Mutating a nanobody against a cyanobacterial anti-sigma factor antagonist

Target, the anti-sigma factor antagonist from Cyanobacteriota: MMSTQEFQLILLQPPERLDENGGSALETQLARLLPQKQALWVIDLAQVDFMDSAGLVSLVSGLKSARQIGCRLVLCNVQASVRLVLELTQLDSVFEIFDSL

Starting nanobody, numbered sequentially along its chain: QVQLQESGGGLEQPGGSLRLSCATSGVSDNPEGLGWYRQAPGKQRELVATFDSRGRIKYADFVEGRFTISRDNAKNTVYLQMNGLRPEDTAVYYCHAQEYDPWSGFKVSYWGQGTQVTVSS

The two are predicted to dock like this:
């Protein structure tokens, strides 16, 4: 009568800004998660109202790392300012983006 | 690394009882949250019961005194005793831990894979 699911949901909630500092913090948090195989990684961007190129590079690095170990990385609660950056760089088609979980 | 493993689900009749267990590892001594959520088909995940960082317990209103959350720190296990089960309690029950990193300001939530509870109508 046990669960047959084989993955764990992990939700990361970065604060305010995905800039050089926020991106570095994100990379650090994701690196701590790399040993956890069979996980769905969700980055909840509800509090993030600013993203620059450094933050974007960190998001892309995280996606690459997740794919390398067979984990799925998705974004949710993407605010308009961040969505615009993703659209202008055409990365909105690369990331799985949901309105909410 | 944080791991959560639920067990104890099953099929019960209305009015019956089940005790769910969640084995934890890698959870801090005083997490921001540690407890149980549930999700019925087609519905969003909803809080059932949780401990906060100060050890205070919160129950969802629908629990109506029927469920009791507890923990055994020596065994790194959190429990949900469910009594007076009703068909509307049918759902997947998830163990949930939430941590806060004051250095980065990140909150991180972990859910286990869930355990199915089914109450026949």
């Amino acid at each position: 009568m046990m669960s047959t699911q084989e993955f764990q949901l992990i939700l990361l909630q970065p604060p305010e800004r995905l800039d050089e500092n926020g991106g570095s913090a994100l990379e650090t948090q994701l690196a701590r998660l790399l040993p956890q195989k069979q996980a769905l990684w969700v980055i909840d961007l509800a509090q993030v109202d600013f993203m620059d190129s450094a933050g974007l590079v960190s998001l892309v690095s995280g996606l690459k790392s997740a794919r390398q170990i067979g984990c799925r990385l998705v974004l949710c609660n993407v605010q308009a300012s961040v969505r615009l950056v993703l659209e202008l760089t055409q990365l909105d088609s690369v990331f799985e983006i949901f309105d909410s979980l | 690394q944080v791991q959560l493993q639920e067990s104890g689900g099953g099929l019960e009749q209305p009015g019956g009882s089940l005790r769910l267990s969640c084995a934890t590892s890698g959870v801090s001594d005083n997490p921001e949250g540690l407890g149980w959520y549930r999700q019925a088909p087609g519905k969003q995940r909803e809080l059932v019961a949780t401990f906060d960082s100060r050890g205070r317990i919160k129950y969802a209103d629908f629990v109506e005194g029927r469920f009791t959350i507890s923990r055994d720190n020596a065994k790194n296990t959190v429990y949900l005793q469910m009594n007076g089960l009703r068909p509307e309690d049918t759902a997947v029950y998830y163990c949930h831990a939430q941590e806060y990193d004051p250095w980065s300001g990140f909150k991180v939530s972990y859910w286990g894979q869930g355990t199915q509870v089914t109450v026949s109508s």

All structures and binding outcomes here are computed predictions, not measurements.

1. What happens when the binder's Phe106 is mutated to Ile and Val108 to Thr? Phe106 lies against target Leu12, Gln13, Pro14, Pro15, Ala25, Leu26 and Gln29, while Val108, also in CDR3, grazes Ile10, Leu11 and Gln29. Predicted affinity falls sharply, and no reliable binding pose emerges. Losing the broad ring contact is a likely cause, though Thr108 may contribute.

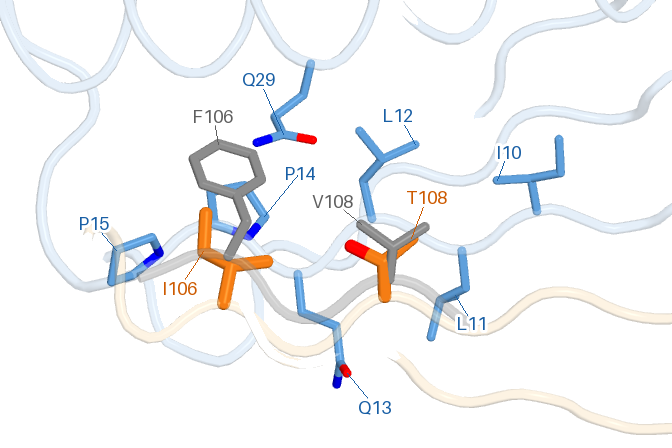
Phe106 to Ile and Val108 to Thr, overlaid on the earlier pose near target Leu12, Pro14 and Gln29, with old side chains gray, new ones orange and target residues blue. Each close-up shows one of several predicted models, with close polar atoms joined by dashes; a bond that most other predictions lack is treated as absent in the text.

2. How does Val108 to Thr fare alongside Lys107 to Ala? Val108 makes only glancing contact, while Lys107 rests on target Gln13 and shares a backbone hydrogen bond with it. The variant ranks lower than the starting design. Ala107 preserves both interactions and Thr108 meets target Leu12, so lost contacts do not explain this. A hydroxyl may be unwelcome beside that leucine.

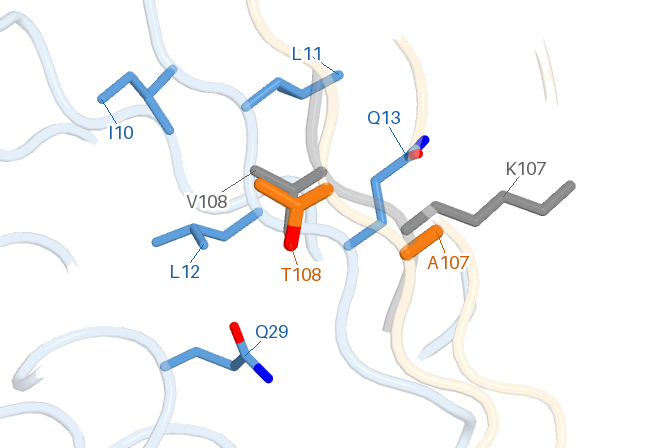
Lys107 to Ala and Val108 to Thr, beside target Leu12 and Gln13.

3. Does Trp103 to Phe matter, at a CDR3 position with no lasting target contact? The mutation is predicted to be neutral and is not kept. Phe103 finds no stable partner either, which probably explains why ring size matters little.

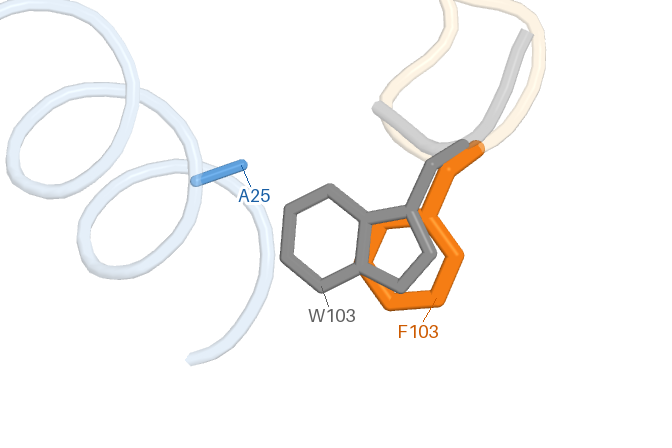
Trp103 to Phe, with target Ala25.

4. What follows from Ser104 to Lys with Phe106 to Tyr? Ser104 hydrogen-bonds to target Gln29, and Phe106 sits between the target's Pro14 loop and Leu26 helix. A much weaker binder is expected, and its placement is uncertain. Lysine may forfeit the hydrogen bond, or tyrosine's hydroxyl may suit the largely nonpolar pocket poorly.

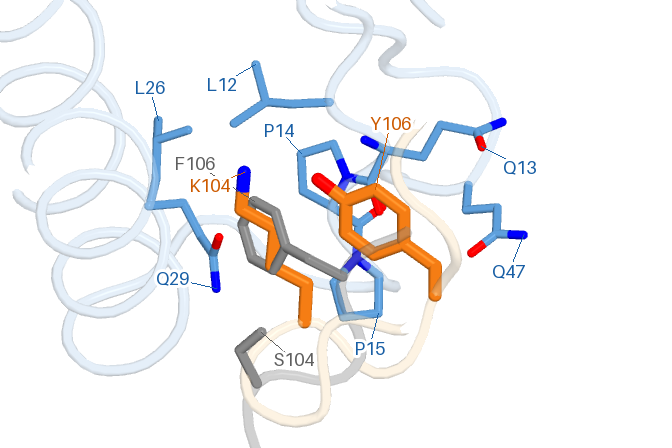
Ser104 to Lys and Phe106 to Tyr, overlaid on the earlier pose near target Pro14, Leu26 and Gln29.

5. What about Ser104 to Gln with Tyr110 to Lys? The serine bonds to target Gln29, and Tyr110, at the end of CDR3, covers target Ile10. This variant ranks far lower, with no dependable model of the complex. Placing a charge by the hydrophobic Ile10 may be costly, but the two effects cannot be separated.

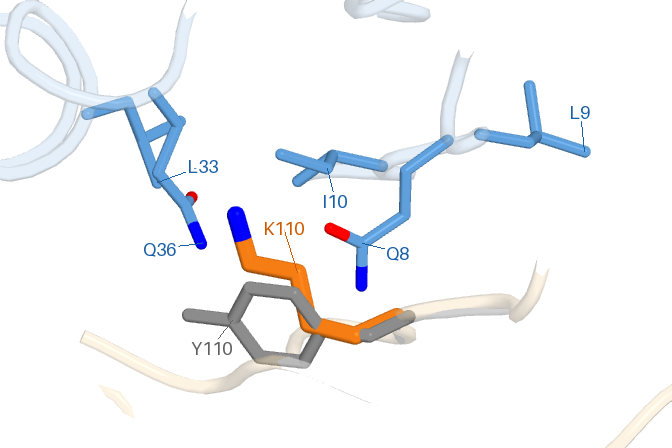
Tyr110 to Lys, overlaid on the earlier pose near target Ile10 and Leu33.

6. What does Phe106 to Gly do alone, at the ring's seat among target Pro14, Pro15, Ala25 and Leu26? It is predicted to be severely deleterious, and the binder cannot be placed reliably. Glycine has no side chain to fill the pocket, suggesting that the ring is an anchor.

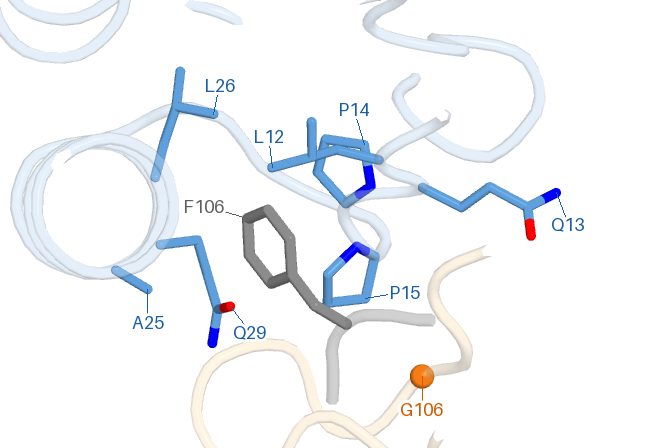
Phe106 to Gly, overlaid on the earlier pose near target Pro14, Pro15, Ala25 and Leu26.

7. How do Val108 to Ile and Ser109 to Gln compare with the start? Val108 skims target Ile10, Leu11 and Gln29, while Ser109 touches Leu11 and pairs with its backbone. Predicted affinity rises, making this the running best. Ile108 reaches target Leu12 and Leu33, and Gln109 retains the Leu11 interactions while hydrogen-bonding to target Gln13. Better hydrophobic filling, the added bond or both could be responsible.

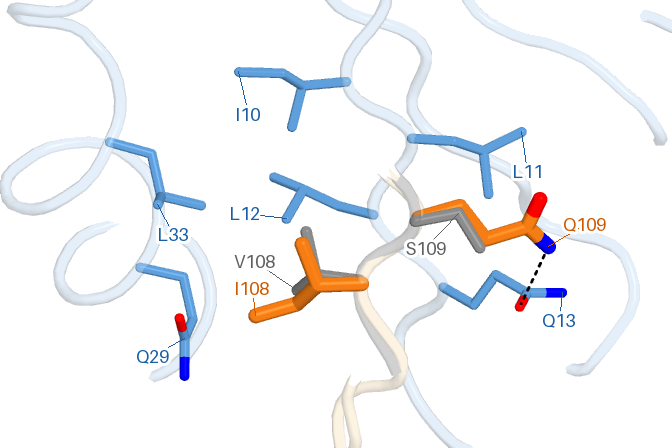
Val108 to Ile and Ser109 to Gln, with target Leu11, Leu12, Gln13 and Leu33.

8. On this new background, what comes of Phe106 to Pro and Ile108 to Arg? Phe106 occupies its pocket, and Ile108 leans on target Leu12 and Leu33. The pair is predicted to be very harmful, leaving no trustworthy pose. Proline removes the aromatic ring and restricts the backbone, while arginine brings charge to leucines; either could disrupt the fit.

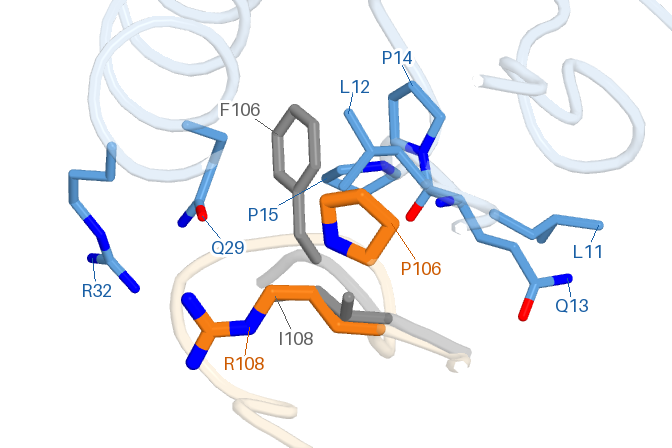
Phe106 to Pro and Ile108 to Arg, overlaid on the earlier pose near target Leu12, Pro14 and Arg32.

9. Where does Ser104 to Asn with Tyr110 to Glu rank, given the old residues' bond to target Gln29 and contact with Ile10? It ranks far below the running best. Asn104 trades the bond for contact with target Ala25, Glu110 stays on Ile10, and binder Gln1 gains a hydrogen bond to target Leu34's backbone. The lost bond or a carboxylate against Ile10 plausibly outweighs that gain.

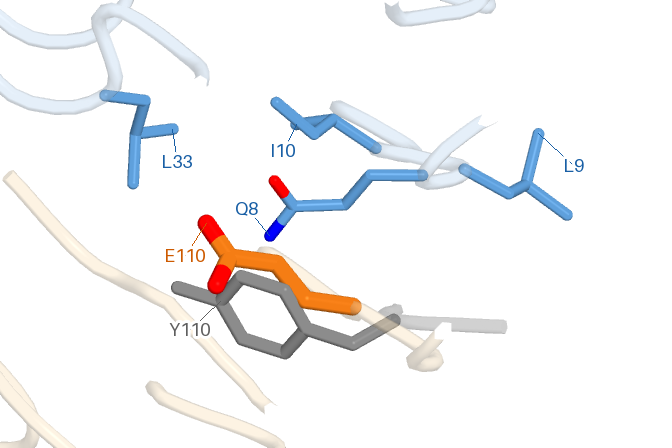
Tyr110 to Glu, with target Ile10 and Leu33.

10. What is the effect of Pro31 to Ile with Lys107 to Gly? Pro31, in CDR1, has no persistent target contact, whereas Lys107 lies on target Gln13 and pairs with its backbone. A stronger binder is expected, and both mutations join the running best. Ile31 remains unengaged, and Gly107 keeps just the backbone bond. Binder Glu99 gains a salt bridge to target Arg32, Ile108 shifts from target Leu12 to Gln29, and Gln109 settles against Gln13, while binder Asp101 and Ser104 lose hydrogen bonds to Gln29. Either mutation may let the loops rearrange favorably.

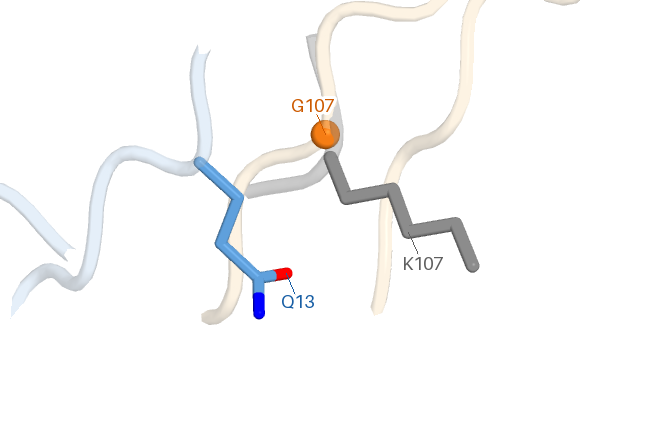
Lys107 to Gly, with target Gln13.

11. How does the design respond to Gly105 to Ile with Phe106 to Val? Gly105 brushes target Gln13 and Pro15, next to the pocket holding Phe106. Predicted affinity drops steeply, and the pose is unresolved. Valine is probably too small for the pocket, and isoleucine may strain a loop shaped around glycine.

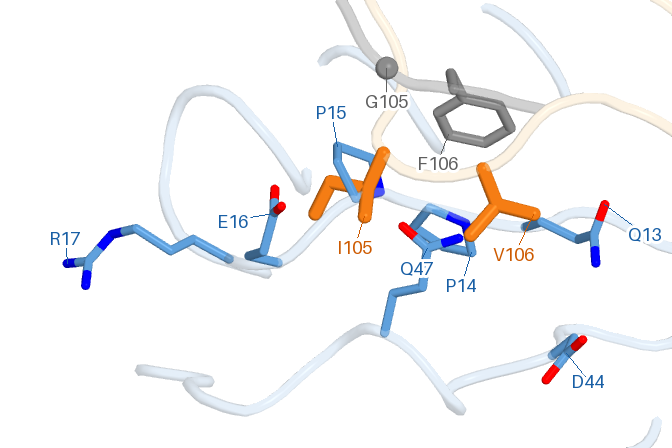
Gly105 to Ile and Phe106 to Val, overlaid on the earlier pose near target Gln13, Pro14 and Pro15.

12. And Gly105 to Ala with Tyr110 to Pro? The glycine lightly meets target Gln13 and Pro15, and Tyr110 now contacts target Ile10 and Leu33. The variant ranks much lower and yields no convincing complex. Proline may distort the binder segment that pairs with the target's strand, although alanine could share the blame.

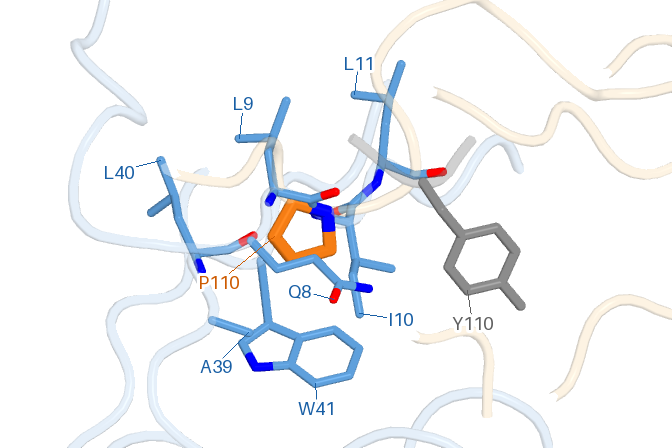
Tyr110 to Pro, overlaid on the earlier pose near target Leu9, Ile10 and Leu11.

13. What if Glu99 to Ile accompanies Gly105 to Ile? In CDR3, Glu99 forms the salt bridge with target Arg32, and Gly105 borders target Pro15. The combination is predicted to be strongly deleterious, with no well-defined pose. Isoleucine cannot form that bridge, and added bulk at 105 is again a suspect.

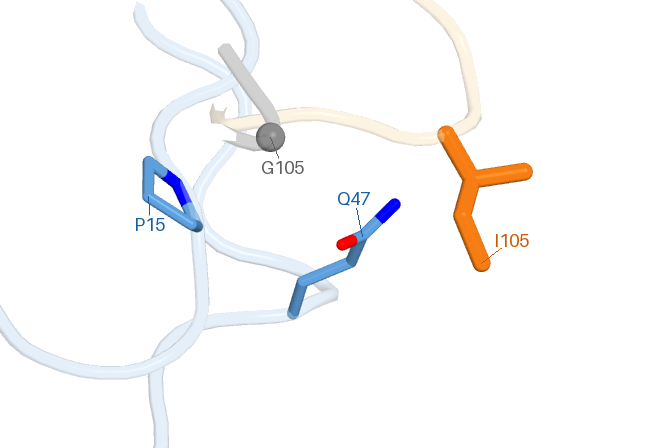
Gly105 to Ile, overlaid on the earlier pose near target Pro15 and Gln47.

14. What does Tyr110 to Ile do by itself, replacing the ring that lies on target Ile10 and Leu33? It is predicted to be beneficial and is carried forward. Ile110 only grazes target Leu9, Ile10 and Leu33, but binder Val2 now contacts Leu33 and pairs with target Leu34's backbone. Binder Gln109 lets go of target Gln13. The smaller nonpolar side chain may make room for the binder's N-terminus.

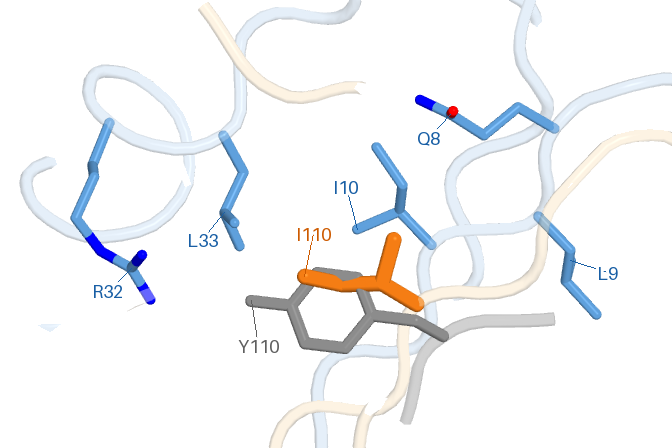
Tyr110 to Ile, with target Leu9, Ile10 and Leu33.

15. How do Phe106 to Tyr and Gln109 to Asn perform? Phe106 contacts target Pro14, Pro15, Ala25, Leu26 and Gln29, and Gln109 pairs with target Leu11. Predicted affinity falls a long way. Those contacts all survive, and Tyr106 adds a hydrogen bond to Leu26's backbone, so the contacts offer no clear explanation. Burying the hydroxyl may cost more than the bond returns.

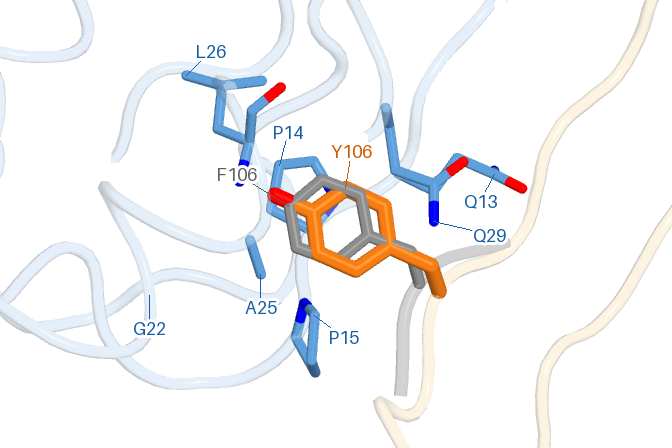
Phe106 to Tyr, with target Pro14, Pro15, Leu26 and Gln29.

16. What results from Ser104 to Phe with Phe106 to Ile? Ser104 now only skirts target Pro15, Ala25 and Gln29, beside Phe106 in its pocket. The variant is expected to be a weaker binder. Phe104 rests on Ala25, while Ile106 touches target Leu12, Pro14, Leu26 and Gln29 but misses Pro15 and Ala25. A branched side chain seems an incomplete substitute for the flat ring, though Phe104's share is unknown.

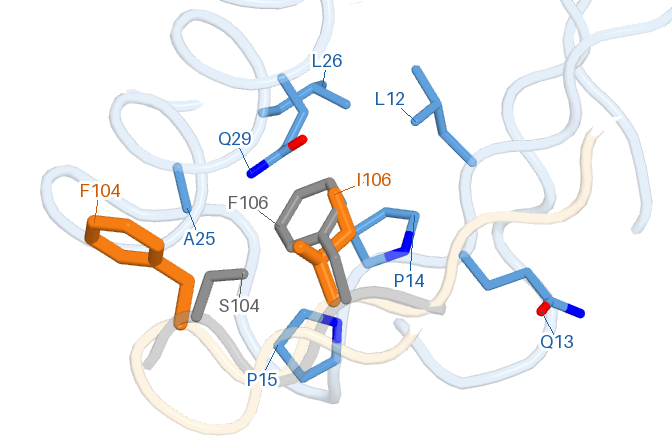
Ser104 to Phe and Phe106 to Ile, with target Pro14, Pro15, Ala25 and Leu26.

17. What changes with Ser28 to Gly and Ile108 to Phe? Ser28, in CDR1, brushes target Arg32, and Ile108 sits against target Gln29 and Leu33. Predicted affinity is about the same, so the running best stands. Gly28 still brushes Arg32, and Phe108 adds target Ile10, Leu12 and Arg32. Binder Ile110 gains contact with target Gln8 and Ile10, but binder Val2 exchanges Leu33 and Leu34 for Arg32, and binder Gln3 leaves target Gln36. The gains and losses may cancel.

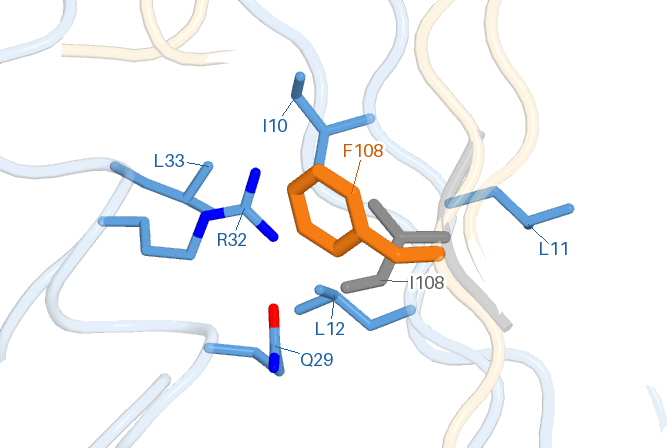
Ile108 to Phe, with target Ile10, Leu12, Gln29, Arg32 and Leu33.

The overall best is variant 14, which ranks far higher than the start and has a confidently modelled interface. It carries Pro31 to Ile, Lys107 to Gly, Val108 to Ile, Ser109 to Gln and Tyr110 to Ile.

Final sequence: QVQLQESGGGLEQPGGSLRLSCATSGVSDNIEGLGWYRQAPGKQRELVATFDSRGRIKYADFVEGRFTISRDNAKNTVYLQMNGLRPEDTAVYYCHAQEYDPWSGFGIQIWGQGTQVTVSS

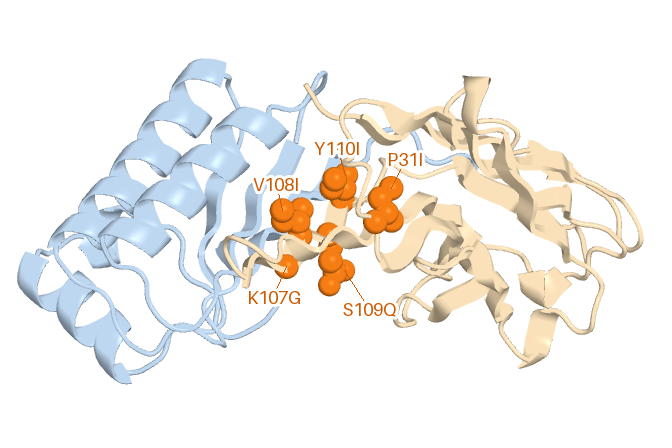
The final complex, with the target pale blue, the binder pale orange and side chains that differ from the start as orange spheres.

The predictions favor a binder that runs alongside the target's strand, with Gly107, Gln109 and framework Trp111 pairing through their backbones with target Gln13, Leu11 and Leu9. They favor Phe at 106, between the target's prolines and helix, and a nonpolar residue at 108, where Ile and Phe both appear acceptable. At 110, Ile is preferred to Tyr, the only gain traced to a single mutation. Around this core, the acidic Glu99 meets target Arg32, and the binder's N-terminus engages target Leu33, Leu34 and Gln36.

The predictions disfavor every tested variant that replaces Phe106, even with Tyr. They also caution against polar or charged residues at 108, charge or proline at 110, and replacing Glu99, Ser104 or Gly105, although these warnings rest on paired mutations.